Scientist: The target is an archaeal DUF504 domain-containing protein: MAKKGVIEEIFSKARFADDAKKYTILYRDFKKIKETTLPEFIKESNNFQTIPITRIEIIKKNHRILFEKNRQRSD

The starting binder is an antibody Fv: VH: QVQLQQPGSELVRPGASVKLSCKASGYNFTSRILHWVKQRPGQGLEWIGNILPSSGNTNYNEKFKRKATLTVDTSSNTAYMELSSLTSEDSAVYFCTVTWGIYWGQGTSVTVSS VL: DVVMTQTPLSLPVSLGDQASISCRSSQSLVIFNGQNLLHWYLQKPGQSPKLLIYKASNRNSGVPDRFSGSGSGTDFTLKISRVEAEDLGVYFCSQTVETPWTFGGGTKLEIK

Where does it sit?

Colleague: Numbering each chain sequentially, the light chain lies along the target strand from Arg64 to Glu68 and reaches helical Val6 and Ile10. The heavy chain meets the stretch from Lys31 to Glu35 and the target's tail. All structures and binding outcomes here come from computation, not experiment. Each mutant is compared with the reference, the best design so far.

Scientist: What does heavy-chain Thr30 to Val do?

Colleague: It scores far below the reference. In CDR-H1, Thr30 forms a backbone-to-backbone hydrogen bond with target Ile33, whereas the mutant has no reliable placement. Valine keeps the backbone and loses only a hydroxyl, so the contacts don't explain this.

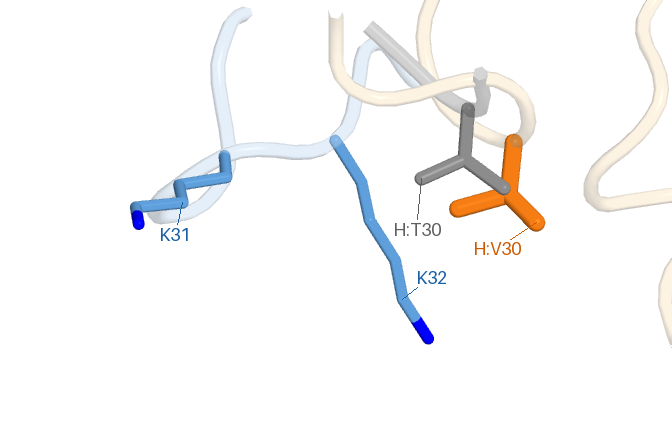
Heavy-chain Thr30 to Val, overlaid on the reference pose near target Lys31 and Lys32, with the old side chain gray, the new orange and the target blue. Each close-up shows one of several predicted models, with close polar atoms joined by dashes; only those that persist from model to model count as bonds in the text.

Scientist: And heavy-chain Asn28 to Ser with light-chain Ile31 to Phe?

Colleague: The pair scores far lower. Asn28 only grazes target Lys31, while Ile31, in CDR-L1, rests against target Ile65 through Glu68. The mutant's position is uncertain. A rigid ring may crowd that strand, but either mutation could be responsible.

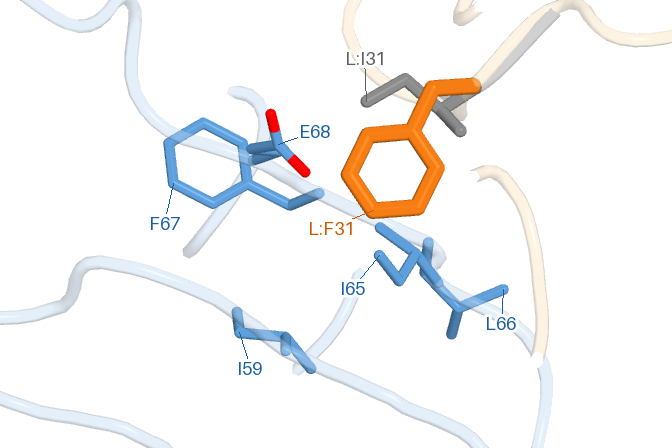
Light-chain Ile31 to Phe, overlaid beside target Ile59 and Ile65 through Glu68.

Scientist: Light-chain Asn60 to Ala?

Colleague: That also scores far below. Asn60, in CDR-L2, just brushes target Arg73, and with alanine no dependable complex emerges. So faint a contact hardly accounts for the drop.

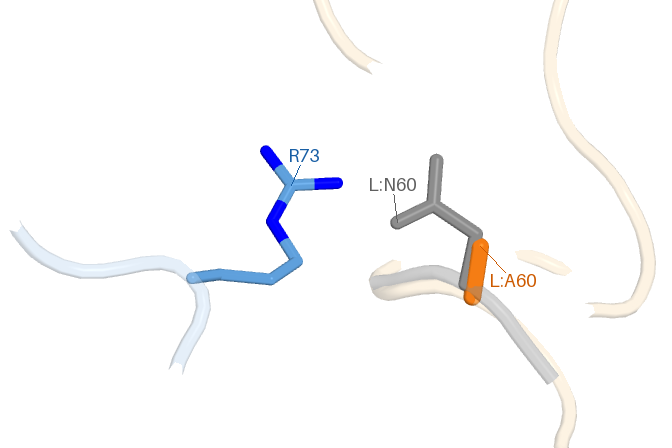
Light-chain Asn60 to Ala, overlaid near target Arg73.

Scientist: How about light-chain Thr96 to Met?

Colleague: It scores well below the reference. Thr96, in CDR-L3, scarcely reaches target Ile65, and the mutant cannot be placed with confidence. The longer methionine might disturb the antibody's own loop packing.

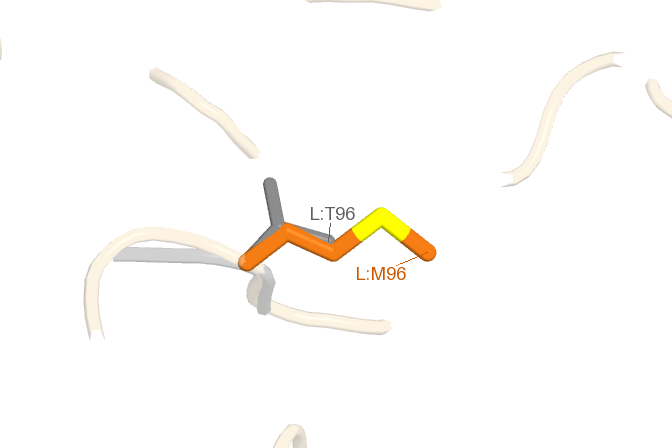
Light-chain Thr96 to Met, overlaid, with no target residue close enough to show.

Scientist: What happens with heavy-chain Arg32 to His?

Colleague: It scores below by a large margin. Arg32, in CDR-H1, lies against target Asp75 and forms a salt bridge with it. The mutant's placement is unreliable. Histidine is shorter and mostly uncharged, so it probably cannot sustain that pairing.

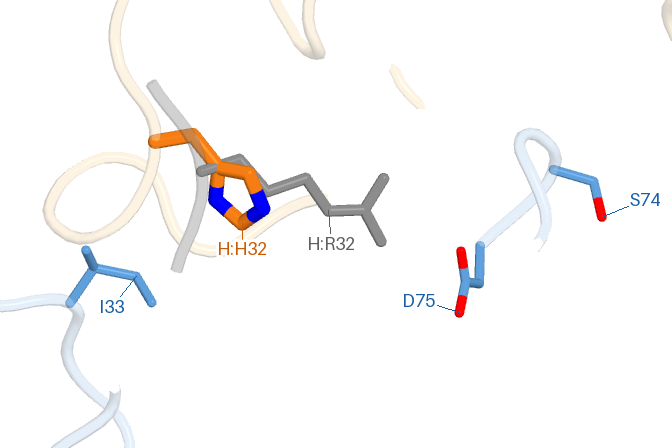
Heavy-chain Arg32 to His, with target Ile33, Ser74 and Asp75.

Scientist: Light-chain Val97 to Leu?

Colleague: This one scores far below. Val97, in CDR-L3, sits against target Arg64 and hydrogen-bonds backbone to backbone with target Ile65. Leucine yields no trustworthy arrangement. Valine's compact, nonpolar shape may suit a spot where the backbones come so close.

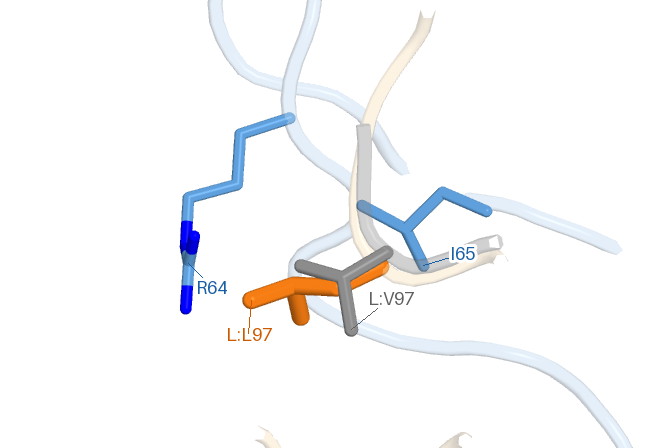
Light-chain Val97 to Leu, overlaid beside target Arg64 and Ile65.

Scientist: And heavy-chain Asn57 to His?

Colleague: Again the mutant scores far lower. Asn57, in CDR-H2, only skims target Glu35, yet with histidine the binding mode becomes uncertain. The contacts offer no clear reason.

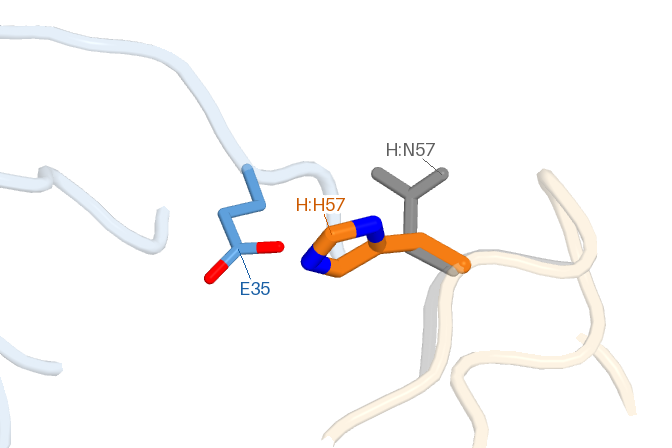
Heavy-chain Asn57 to His, overlaid near target Glu35.

Scientist: What about light-chain Phe32 to Trp?

Colleague: Tryptophan scores far below phenylalanine. Phe32, in CDR-L1, nestles against target Ile10 and Leu66, a hydrophobic patch between helix and strand, and shares a backbone hydrogen bond with Leu66. The mutant finds no convincing fit, perhaps because the double ring is too broad.

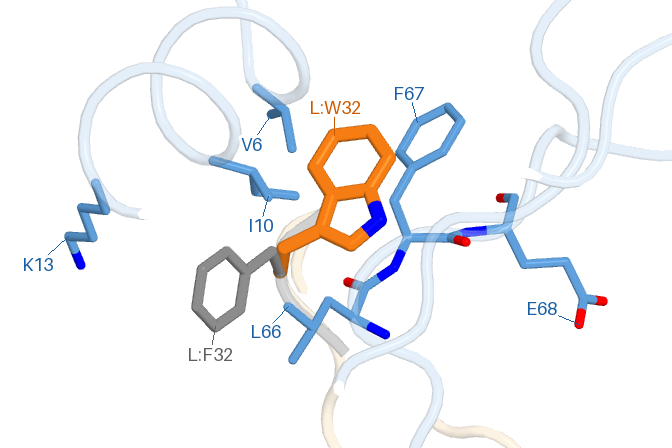
Light-chain Phe32 to Trp, overlaid among target Val6, Ile10, Lys13 and Leu66 through Glu68.

Scientist: Light-chain Ile31 to Thr?

Colleague: It scores above the reference and replaces it. Isoleucine presses on target Ile65 through Glu68, whereas threonine packs only against Leu66. Less contact fares better here. A smaller, more polar side chain may let the loop settle against the strand, which would also fit the failure of the mutant carrying phenylalanine at this position.

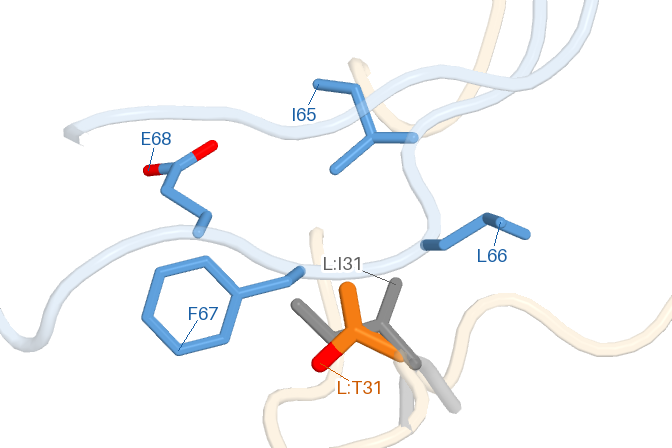
Light-chain Ile31 to Thr, beside target Ile65 through Glu68.

Scientist: And light-chain Val97 to Thr?

Colleague: It scores far below the new reference. Valine's packing on target Arg64 and backbone bond to Ile65 give way to an uncertain complex. Threonine has nearly the same shape but is polar. Taken with leucine, this suggests the position needs both small size and nonpolar character.

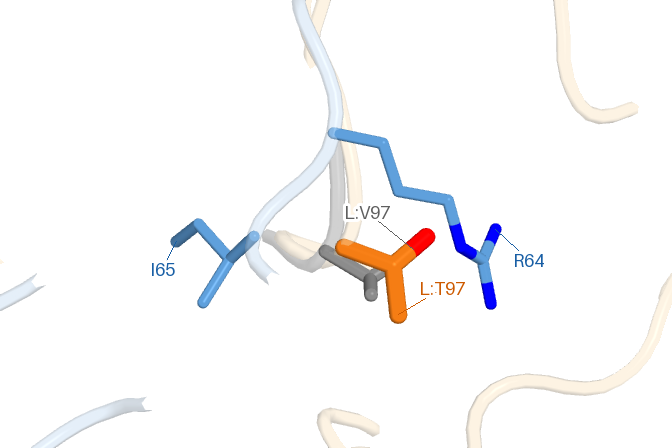
Light-chain Val97 to Thr, overlaid beside target Arg64 and Ile65.

Scientist: What of heavy-chain Ser31 to Asp with light-chain Thr99 to Ala?

Colleague: Together they score far lower. The backbone of Ser31 hydrogen-bonds to target Arg28, and that of Thr99 to the backbone of target His63. The mutant has no dependable placement. Neither bond directly uses the replaced side chain, so the cause is unclear and cannot be pinned on either mutation.

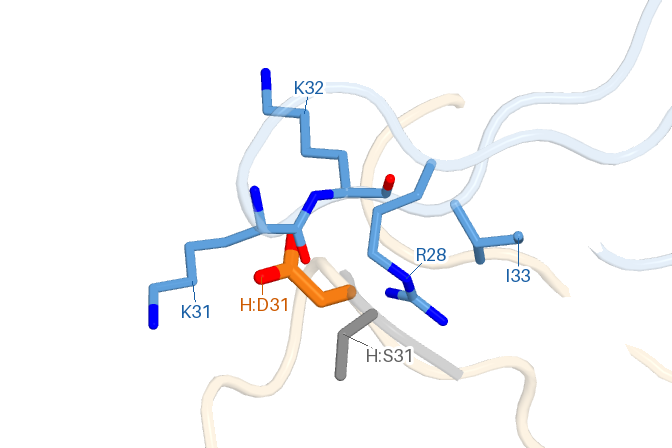
Heavy-chain Ser31 to Asp, overlaid near target Arg28 and Lys31 through Ile33.

Scientist: Heavy-chain Trp100 to Lys?

Colleague: That scores above and becomes the reference. By this stage Trp100, in CDR-H3, only brushes target Glu68 and Arg71. Lysine lies against Glu68 and forms a salt bridge with it. The charge pairing seems to outweigh the packing lost elsewhere, of heavy-chain Ile33 on target Leu26 and heavy-chain Leu52 on target Ile33.

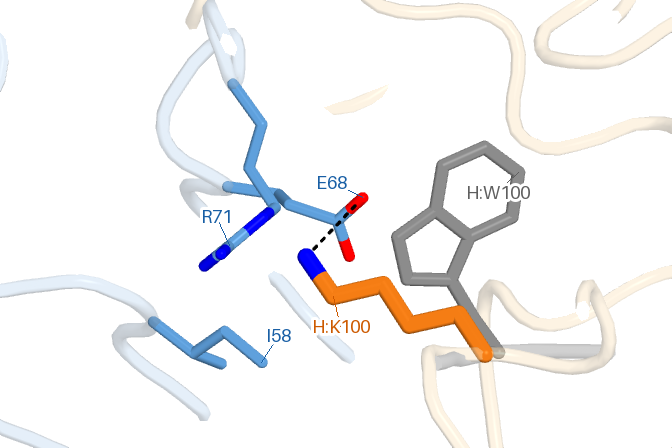
Heavy-chain Trp100 to Lys, with target Ile58, Glu68 and Arg71.

Scientist: How do heavy-chain Asn28 to Ile and heavy-chain Ile102 to Lys fare together?

Colleague: They score above the reference, and both carry forward. Where Asn28 grazes target Lys31, isoleucine packs against it, plausibly along the lysine's hydrocarbon stem. In CDR-H3, Ile102 hardly meets target Ser74, while the longer lysine hydrogen-bonds to the backbone of target Arg73. Either or both could supply the gain.

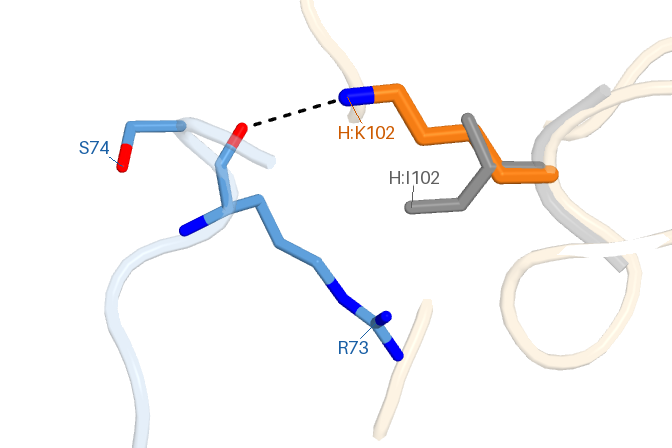
Heavy-chain Ile102 to Lys, with target Arg73 and Ser74.

Scientist: Heavy-chain Thr30 to Leu with light-chain Phe32 to Tyr?

Colleague: The mutant scores about level, so the reference stays. Leu30 keeps the backbone bond to target Ile33 and adds packing on target Lys32, which heavy-chain Ser54 gives up. Heavy-chain Leu52 regains target Ile33. Tyr32 preserves phenylalanine's contacts with target Ile10 and Leu66. These look like even trades, and they show that heavy-chain position 30 can do without a hydroxyl, at least in this combination.

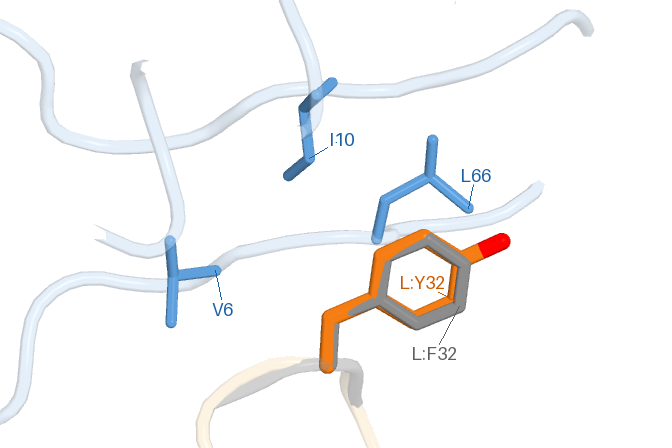
Light-chain Phe32 to Tyr, with target Val6, Ile10 and Leu66.

Scientist: And light-chain Leu29 to Tyr with light-chain Phe32 to His?

Colleague: That pair scores far below. Leu29 just reaches target Arg64, and tyrosine has no stable target contact. His32 retains the contacts with target Ile10 and Leu66, though it is more polar. Heavy-chain Leu52 picks up target Ile33, but target Glu68 loses its packing with light-chain Leu37 and its salt bridge with light-chain Lys55. Either mutation may shift CDR-L1 enough to cause those losses.

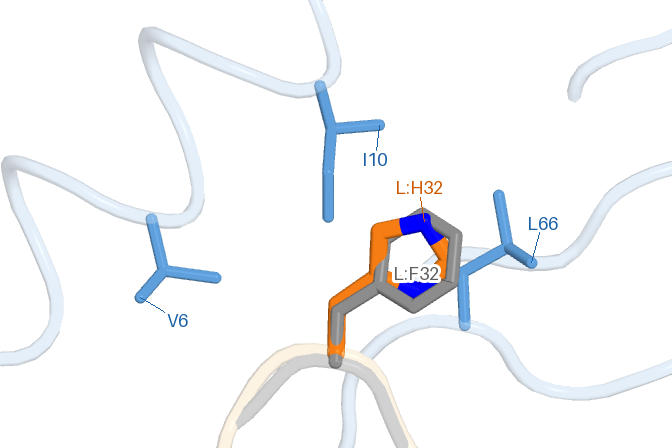
Light-chain Phe32 to His, with target Val6, Ile10 and Leu66.

Scientist: Light-chain Val30 to Leu?

Colleague: It scores much the same and is not kept. Both side chains merely graze target Arg64, so the extra carbon apparently has little to work with.

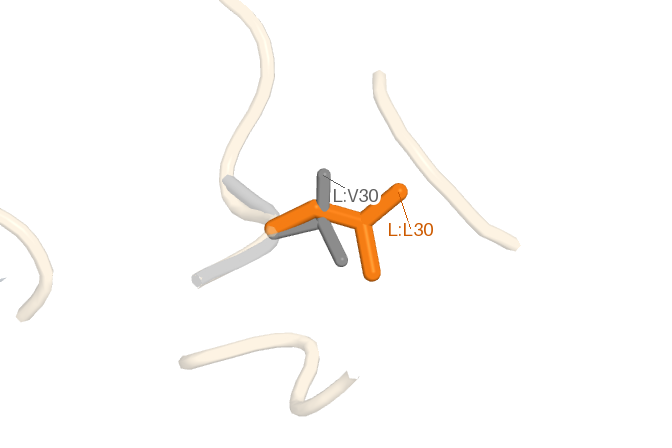
Light-chain Val30 to Leu, with no target residue close enough to show.

Scientist: What about heavy-chain Asn59 to Asp with light-chain Leu37 to Asn?

Colleague: They score below the reference. Position 59 swaps a faint touch on target Glu35 for one on His63. Leu37 packs against target Ile65 and Glu68, while asparagine only skims Glu68. Heavy-chain Ser31 also loses its bond to target Arg28. Heavy-chain Leu52, light-chain Thr31 and light-chain Thr99 gain contacts with target Ile33, Ile65 and His63 respectively, but these evidently don't compensate. Lost hydrophobic cover is a plausible cause, though the aspartate may contribute.

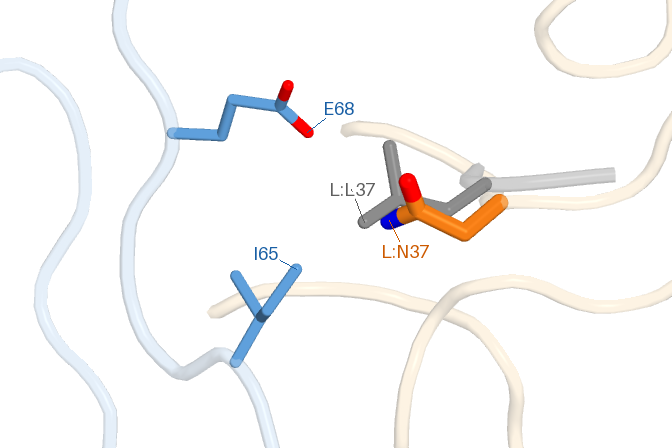
Light-chain Leu37 to Asn, with target Ile65 and Glu68.

Scientist: Which design comes out best overall?

Colleague: The one with light-chain Ile31 to Thr and heavy-chain Trp100 to Lys, Asn28 to Ile and Ile102 to Lys. It scores far above the start, with a confidently predicted interface. Its sequence is: VH: QVQLQQPGSELVRPGASVKLSCKASGYIFTSRILHWVKQRPGQGLEWIGNILPSSGNTNYNEKFKRKATLTVDTSSNTAYMELSSLTSEDSAVYFCTVTKGKYWGQGTSVTVSS VL: DVVMTQTPLSLPVSLGDQASISCRSSQSLVTFNGQNLLHWYLQKPGQSPKLLIYKASNRNSGVPDRFSGSGSGTDFTLKISRVEAEDLGVYFCSQTVETPWTFGGGTKLEIK

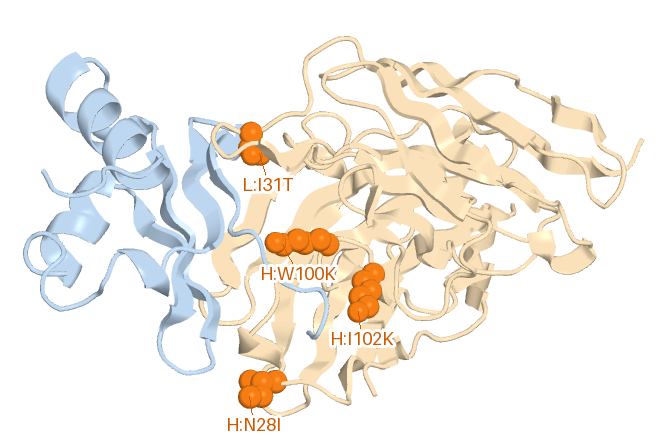
The whole final complex, with the target pale blue, the binder pale orange and the side chains that differ from the start as orange spheres.

Scientist: So what does this target want from a binder?

Colleague: The predictions favor backbone pairing along its strands: light-chain Thr99, Val97 and Phe32 with target His63, Ile65 and Leu66, and heavy-chain Thr30 with target Ile33. On the light chain, they favor a small polar threonine at 31, phenylalanine or perhaps tyrosine at 32 over the hydrophobic patch, valine at 97 and probably leucine at 37.

They also favor matched charges, with heavy-chain Lys100 and light-chain Lys55 at target Glu68, and light-chain Glu98 at target Arg64. Heavy-chain Ile28 and Lys102 help as a pair, reaching target Lys31 and Arg73.

The models argue against tryptophan at light-chain 32, leucine or threonine at light-chain 97, and valine at heavy-chain 30. They also disfavor histidine at heavy-chain 32, although the arginine's salt bridge is absent from the final interface. Nor is a faint contact necessarily safe to change, as light-chain Asn60 and Thr96 and heavy-chain Asn57 show.